# Shaping a nanobody against ribosomal protein uL22

A leucine on a short helix of the target presents a greasy side chain at a site otherwise rich in charged and polar residues. The target is bacterial uL22, a protein of the large ribosomal subunit, and the binder is a 114-residue nanobody.

Target sequence: MNFTATARYRRISTRRVRLVADLVRGRNVLDALKILKGTPKAGAIVLSEVIESARANAVEMDKQKNLRVNPDLFVVSELKIDGGPIIKRFRPMSMGRAGKIRRRTTHITAVLSDGQPKEKQRRRK

Starting nanobody: QVQLVESGGGLVQVGGSLRLSCVVSGSISIYSAMGWYRQAPGKRREMVADITSDGTTIYAGSVKGRFTISRDNAKKTSYLQMNNVKPEDTGVYYCRLVDKTVYWGQGTQVTVSS

Predicted structure:
């Protein structure tokens, strides 16, 4: 059973997020959040937000459908870090001029899974 | 590679006690989580207890107050102390390790007899 959240258009490079994602990919969600809390990098803040959002989605779905899941036992099974569009912005410069800046954006998808082996399902090639 | 070996299962009388052990072979990180799940015949595998790398414990409501999970990091072992067992505790108990991926043991049978 999987639960997902995506944060789009985050103003951080994919490289910075991927470095932090490697610390927590495949870990229990509580351990992952603790690692991220102790990591003084902007990528950790973003990943924490997306992971917490996926956990909240699981809680809400469980309330609606009575899935009998405990989101605190979930595993961070996937963290997909994709490049998004470059955002063009103006910044104030001295003497009343505005300079253009380009900011990379990143889309982050977190998938939480209950970590159980799937019940008897047929394999497809 | 990482392998999980459960032991300590068997027959126990209602109200009795049993201690399960799970030994991990291979290398695991300090951020590992360990746990126990069980499966009764005809039912889904359900969580019994989990313990995070820093010792935070989570229990299923049906076992809280009766079961205790602990871990010995030096021995790479988790323990499930089962006290005041009930017939509904009967099933196959699986050790679970979460460390970069999820590992499962092969299971040990616990049977609670009246």
């Amino acid at each position: 059973m999987n639960f997902t959240a995506t944060a789009r258009y985050r103003r951080i490079s994919t490289r910075r997020v991927r470095l932090v994602a490697d610390l927590v990919r495949g870990r229990n969600v509580l351990d992952a959040l603790k690692i991220l809390k102790g990591t003084p990098k902007a990528g950790a803040i973003v990943l924490s937000e997306v992971i917490e959002s996926a956990r909240a989605n699981a809680v809400e779905m469980d309330k609606q459908k009575n899935l009998r899941v405990n989101p605190d036992l979930f595993v961070v099974s996937e963290l997909k870090i994709d490049g998004g569009p470059i955002i063009k912005r103006f910044r104030p410069m001295s003497m009343g001029r505005a300079g253009k800046i380009r900011r990379r954006t990143t889309h982050i998808t977190a998938v939480l899974s209950d970590g159980q082996p799937k019940e008897k399902q047929r394999r497809r090639k | 590679q990482v392998q999980l070996v459960e032991s300590g299962g068997g027959l126990v009388q209602v109200g009795g006690s049993l201690r399960l052990s799970c030994v991990v072979s291979g290398s695991i990180s300090i951020y590992s989580a360990m746990g126990w799940y069980r499966q009764a015949p005809g039912k889904r595998r359900e969580m019994v207890a989990d313990i995070t790398s820093d010792g935070t414990t989570i229990y299923a409501g049906s076992v809280k107050g009766r079961f205790t999970i602990s871990r010995d990091n030096a021995k790479k072992t988790s323990y499930l102390q089962m006290n005041n067992v009930k017939p509904e505790d009967t099933g196959v108990y699986y050790c679970r390790l979460v460390d970069k991926t999820v590992y499962w043991g092969q299971g040990t049978q616990v049977t609670v007899s009246s």

All structures and outcomes here come from computer prediction, with nothing measured at the bench. Numbering runs sequentially along each chain and follows no antibody scheme.

That leucine is the target's L73, initially contacted by the binder's M47, D50, I58 and R96. The binder's CDR2 also meets the target's L30, D31 and K34, while CDR3 reaches from the target's G26–N28 loop across V75 to G115. Each round edits the best design so far and is compared with it.

## CDR3 and CDR2 across the site

Round 1, D to W at position 99 in CDR3, is predicted to leave the complex about as stable as before. The aspartate forms a salt bridge with the target's R27, whereas tryptophan packs against that arginine, and the binder's S29 loses its hydrogen bond to it. Aromatic rings sit well against arginine, so this may be an even trade. The edit is not kept.

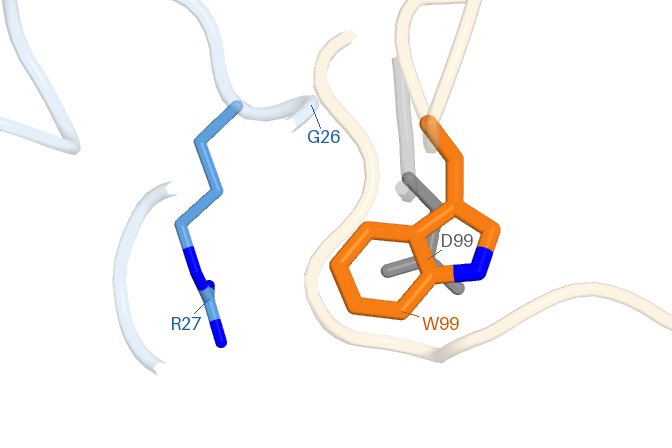
D to W at position 99 beside the target's G26 and R27, with the old side chain gray, the new one orange and target residues blue. Throughout, dashed lines are the polar contacts of just the one model drawn; a bond that most other predictions lack is treated as absent in the text.

Round 2 combines T to I at position 52 in CDR2 with V to D at position 102 in CDR3, and is predicted to destabilize the complex greatly. Beforehand, T52 rests on the target's L30, and V102 on its V75 and G115. The variant has no reliable placement on the target. Charge on a nonpolar patch could be costly, as could extra bulk at 52, but the effects cannot be separated. Both edits are dropped.

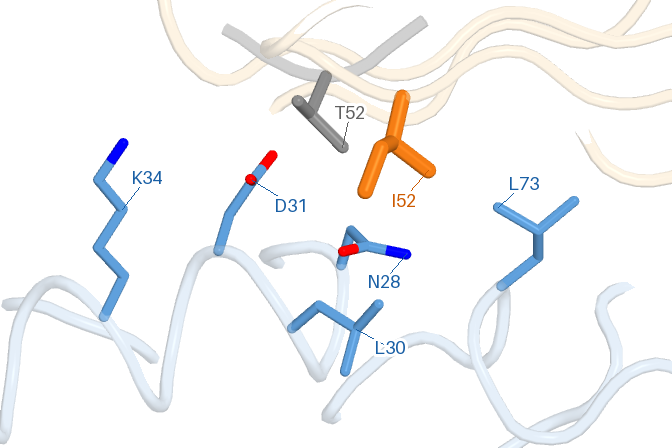
T to I at position 52, with the target's N28, L30, D31, K34 and L73.

In round 3, R to S at position 96 in CDR3 brings a large predicted destabilization. The arginine hydrogen-bonds to the backbone of the target's L73, which serine is probably too short to reach. No dependable binding arrangement emerges, and arginine stays.

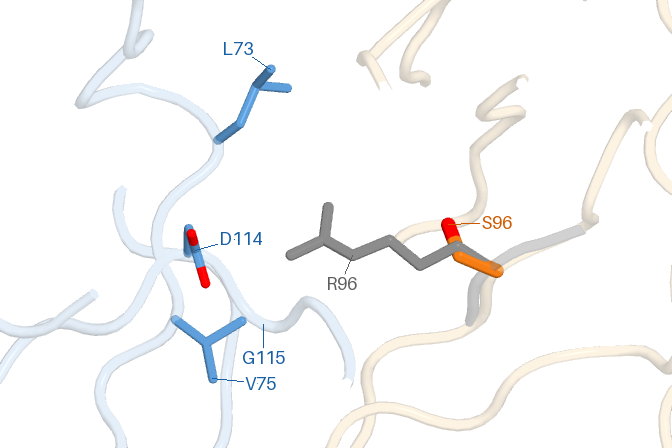
R to S at position 96, overlaid on the earlier pose near the target's L73, V75, D114 and G115.

Round 4 tries R to L at position 96, which is also predicted to destabilize the complex severely and is discarded. Leucine offers more bulk than serine, but its side chain cannot donate a hydrogen bond to the target's L73 backbone, and the docking is again uncertain. Greasy bulk alone seems no substitute for arginine's long, polar reach.

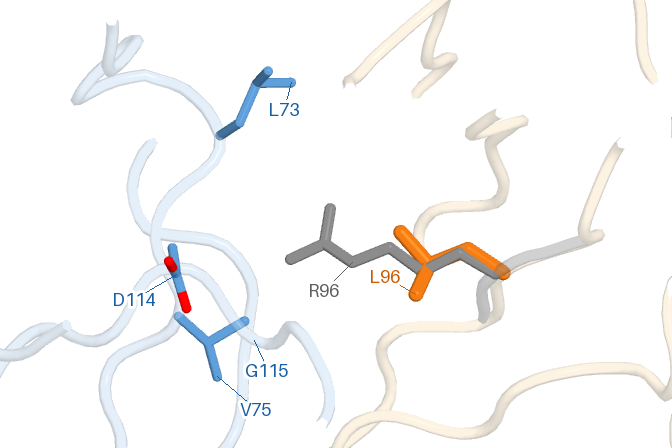
R to L at position 96, overlaid on the earlier pose near the target's L73, V75, D114 and G115.

With S to G at position 53 in CDR2, round 5 makes little difference to predicted stability. Serine hydrogen-bonds to the target's D31 through both side chain and backbone, and glycine retains the backbone bond. The hydroxyl therefore looks dispensable, though the edit is not adopted.

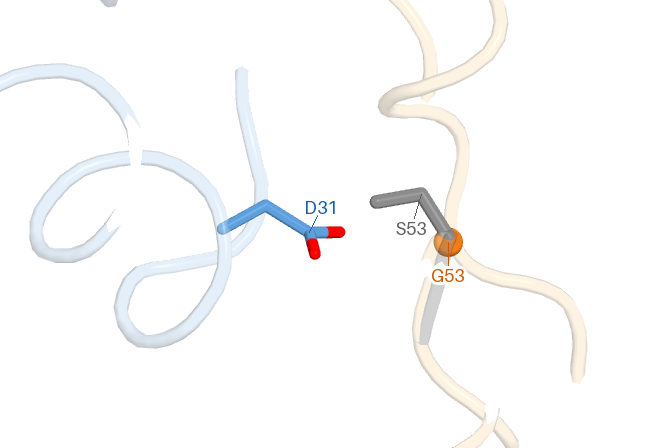
S to G at position 53, facing the target's D31.

Round 6, V to G at position 98 in CDR3, is predicted to destabilize the complex sharply. Valine fits against the target's R27, N28 and V75, while the glycine variant finds no convincing pose. Removing the side chain likely leaves a gap and may loosen the loop, so valine remains.

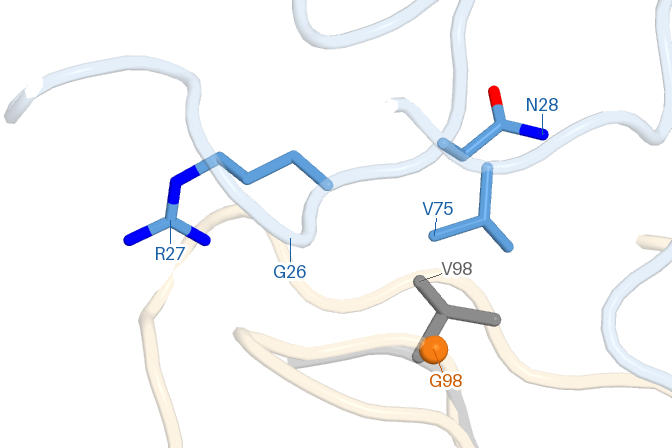
V to G at position 98, overlaid on the earlier pose with the target's G26, R27, N28 and V75.

## The stretch from N70 to L73

Round 7 makes the edit I to K at position 58 in CDR2, which is predicted to stabilize the complex greatly. Isoleucine lies against the target's D72 and L73; lysine instead packs on N70, and the nanobody shifts. The binder's Y31 gains a backbone hydrogen bond to the target's N28 and touches its D31, and the binder's A33 reaches L73. In exchange, the binder's M47, D54 and V98 lose packing on the target's L73, K34 and R27, respectively.

A flexible, positive side chain plausibly suits the surroundings of the acidic D72, although no salt bridge to it appears at this stage. The gain may owe much to the overall repositioning. This becomes the best design so far.

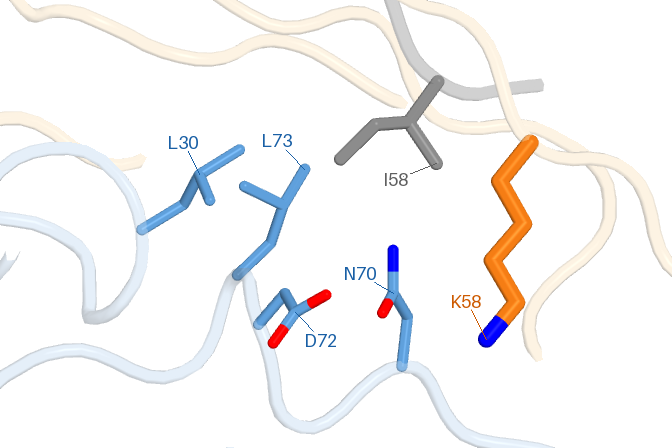
I to K at position 58, with the target's L30, N70, D72 and L73.

Round 8 follows with K to H at position 58, and the complex is predicted to be far less stable. Histidine leaves the target's N70 for D72 and L73, much like the original isoleucine, and the pose moves again. The binder's Y31 loses its bond to the target's N28, A33 leaves L73, and the framework's E46 parts from the target's R68. Shorter and mostly neutral, histidine apparently cannot do lysine's job, so K58 is retained.

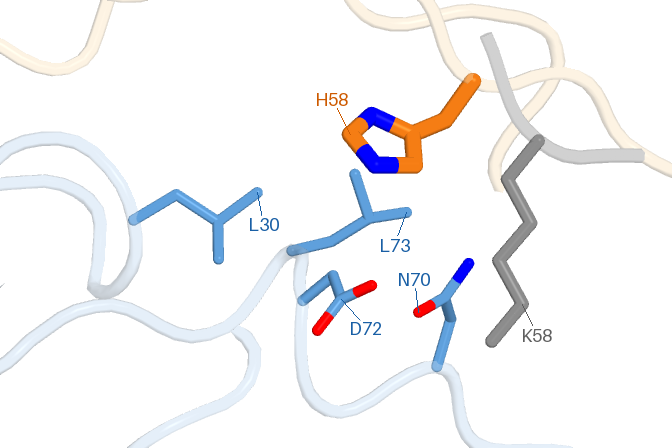
K to H at position 58, with the target's L30, N70, D72 and L73.

## The patch around V75

Round 9, R to N at position 96, is predicted to destabilize the complex heavily. In the best design so far, arginine hydrogen-bonds to the backbones of the target's L73 and D114. Asparagine can donate hydrogen bonds but presumably cannot span that distance, and the variant's placement is unresolved. Arginine stays.

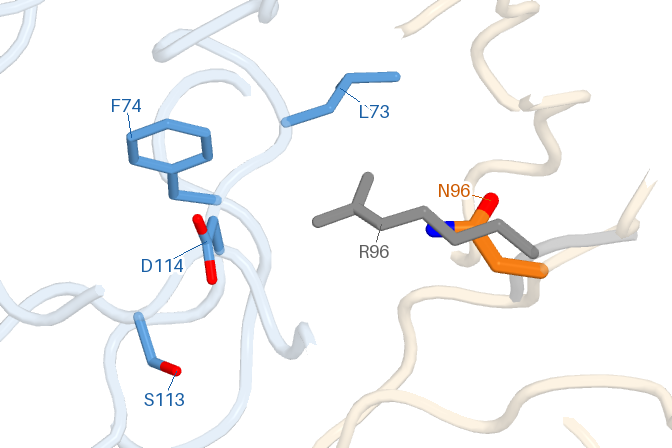
R to N at position 96, overlaid on the earlier pose with the target's L73, F74, S113 and D114.

Round 10 pairs Y to W at position 31 in CDR1 with V to L at position 98, for a large predicted loss of stability. Tyrosine packs on the target's R27, D31 and I35 and bonds through its backbone to N28, but tryptophan makes no lasting contact. At 98, leucine keeps the target's N28 and swaps V75 for L73. The nanobody moves, breaking the salt bridge from its D54 to the target's K34 and the backbone bond from its K100 to the target's G26. Either larger residue could be responsible, and neither is kept.

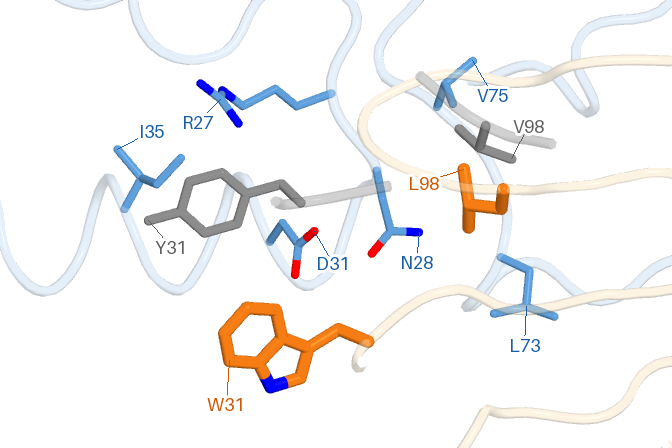
V to L at position 98 and Y to W at position 31, with the target's R27, N28, D31, I35, L73 and V75.

In round 11, V to F at position 102 is predicted to destabilize the complex by a wide margin. Phenylalanine keeps valine's contacts with the target's V75 and G115 and adds D114. However, the binder's R96 loses its bond to the L73 backbone, and its K100 comes close to the target's like-charged R27. The ring probably crowds its neighbors out of place, and the edit is rejected.

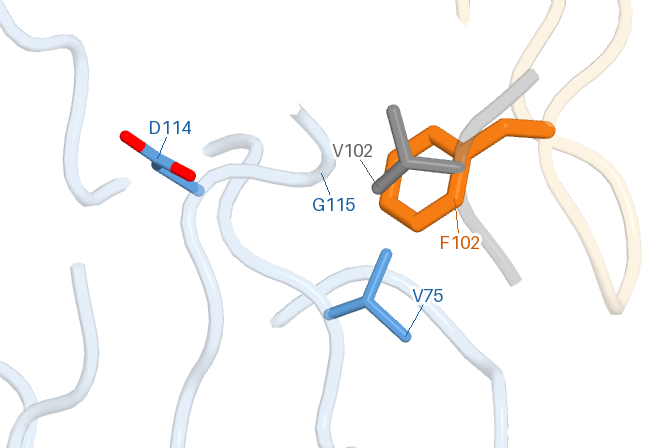
V to F at position 102, against the target's V75, D114 and G115.

## CDR2 and the residues facing R27 and N28

Round 12, D to E at position 54 in CDR2, is predicted to be roughly neutral for the complex. Both acids form a salt bridge with the target's K34, whose flexible side chain can presumably accommodate either length. Aspartate is retained.

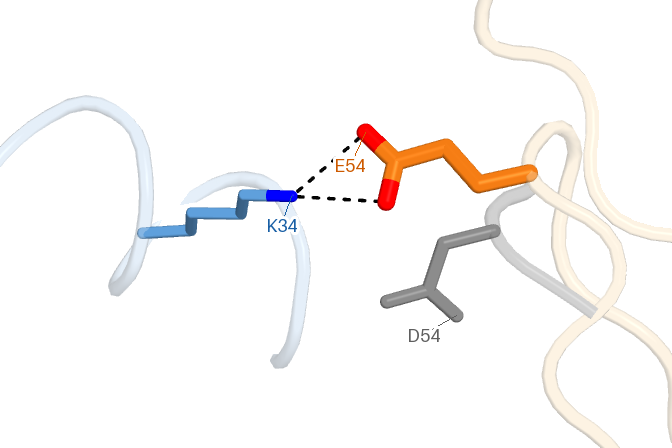
D to E at position 54, beside the target's K34.

Round 13 combines D to G at position 50 in CDR2 with D to W at position 99, and is predicted to stabilize the complex clearly. D50 hydrogen-bonds to the target's N70 and packs on L73, while glycine only grazes L73. D99, by now scarcely in contact with the target's G26 and R27, gives way to a tryptophan that packs on R27. The binder's Y37 and M47 gain packing on the target's Q116 and L73, and its S53 gains a backbone bond to the target's D31. Meanwhile, the binder's Y31 loses its contacts with the target's R27, N28 and D31.

Removing a charge beside L73 may help, as may restoring contact with R27. The tryptophan was neutral in round 1, but in a different background, so neither edit can take sole credit. Both enter the best design so far.

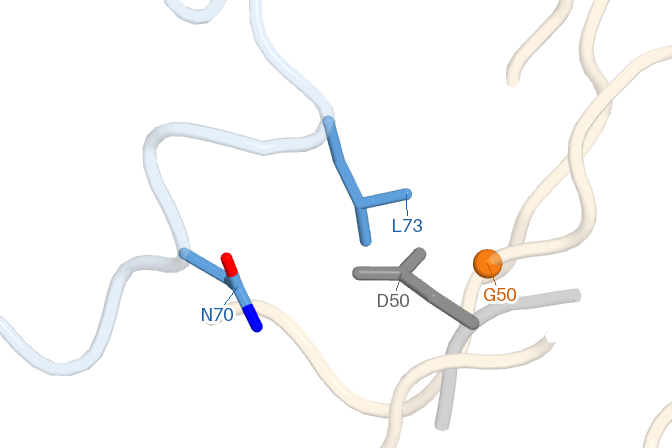
D to G at position 50, near the target's N70 and L73.

For round 14, T to H at position 52 comes with R to Q at position 96, and the predicted destabilization is large. The edits replace the threonine resting on the target's L30 and the arginine bonded to the backbones of L73 and D114, leaving no trustworthy pose. The result matches the other replacements of R96, though histidine may contribute. Both are dropped.

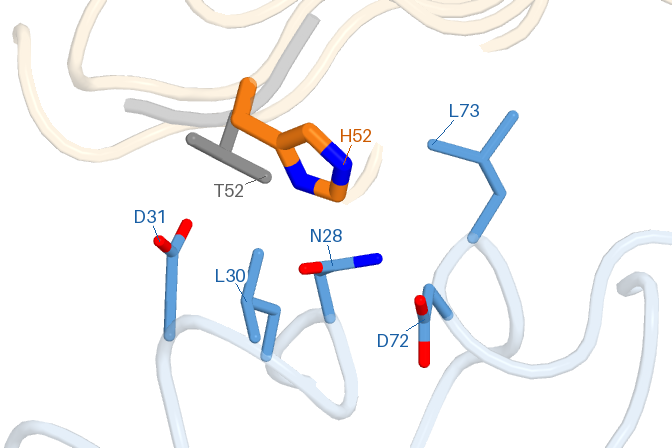
T to H at position 52, with the target's N28, L30, D31, D72 and L73.

Round 15, A to N at position 33 in CDR1, is predicted to destabilize the complex strongly. Alanine sits against the target's N28, and the asparagine variant cannot be placed with confidence. There may be no room for a larger polar group, so alanine stays.

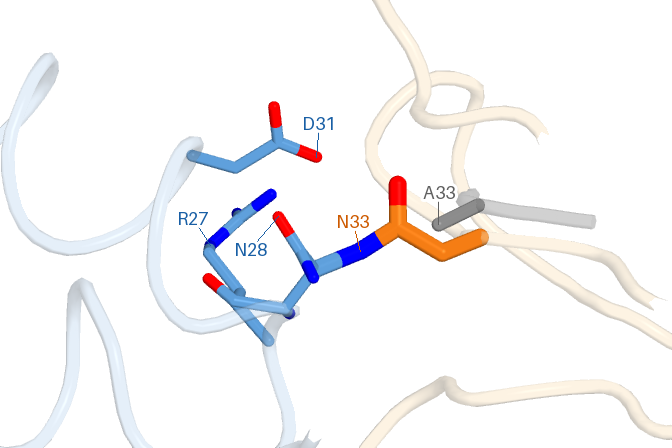
A to N at position 33, with the target's R27, N28 and D31.

Predicted stability barely moves in round 16, D to G at position 54. Aspartate forms a salt bridge with the target's K34 but also lies near its negative D31, which glycine merely brushes. Losing an attraction and a repulsion together may cancel out. The edit is not carried forward.

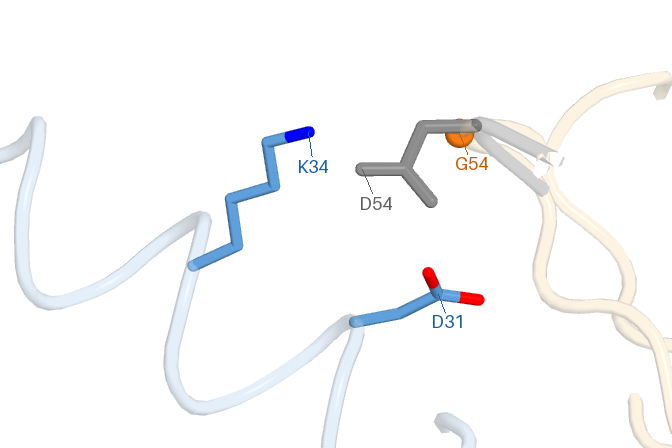
D to G at position 54, with the target's D31 and K34.

## What this surface asks of a binder

The best design overall comes from round 13 and carries G50, K58 and W99. Its complex is predicted to be far more stable than the starting one, with a confidently modelled interface.

Final nanobody: QVQLVESGGGLVQVGGSLRLSCVVSGSISIYSAMGWYRQAPGKRREMVAGITSDGTTKYAGSVKGRFTISRDNAKKTSYLQMNNVKPEDTGVYYCRLVWKTVYWGQGTQVTVSS

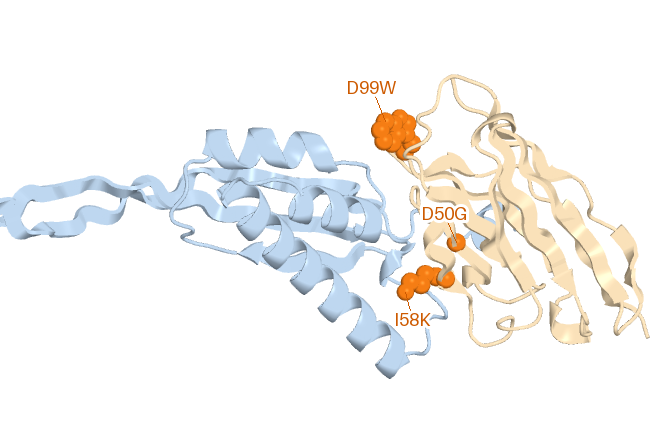
The whole final complex, with the target pale blue, the binder pale orange and side chains that differ from the start as orange spheres.

The predictions favor arginine at binder position 96, reaching the backbones of the target's L73 and D114; every variant replacing it fares far worse. At 58 they favor lysine over isoleucine or histidine, and in the final model it packs on the target's D72 and L73 and forms a salt bridge with D72. Glycine at 50 and tryptophan at 99 are favored as a pair. The framework contributes too, with E46 and M47 along the target's R68–L73 stretch and Y37, R45 and W104 against G115–P117, though none of these is varied.

Compact side chains are favored where the fit appears tight: the binder's A33 against the target's N28, and V98 and V102 around V75. The changes to avoid are enlarging 33 to asparagine, stripping 98 to glycine and placing phenylalanine at 102. Threonine is the cautious choice at 52, since its replacements appear only alongside other edits. Positions 53 and 54, facing the target's D31 and K34, look more forgiving, each accepting glycine with little predicted change.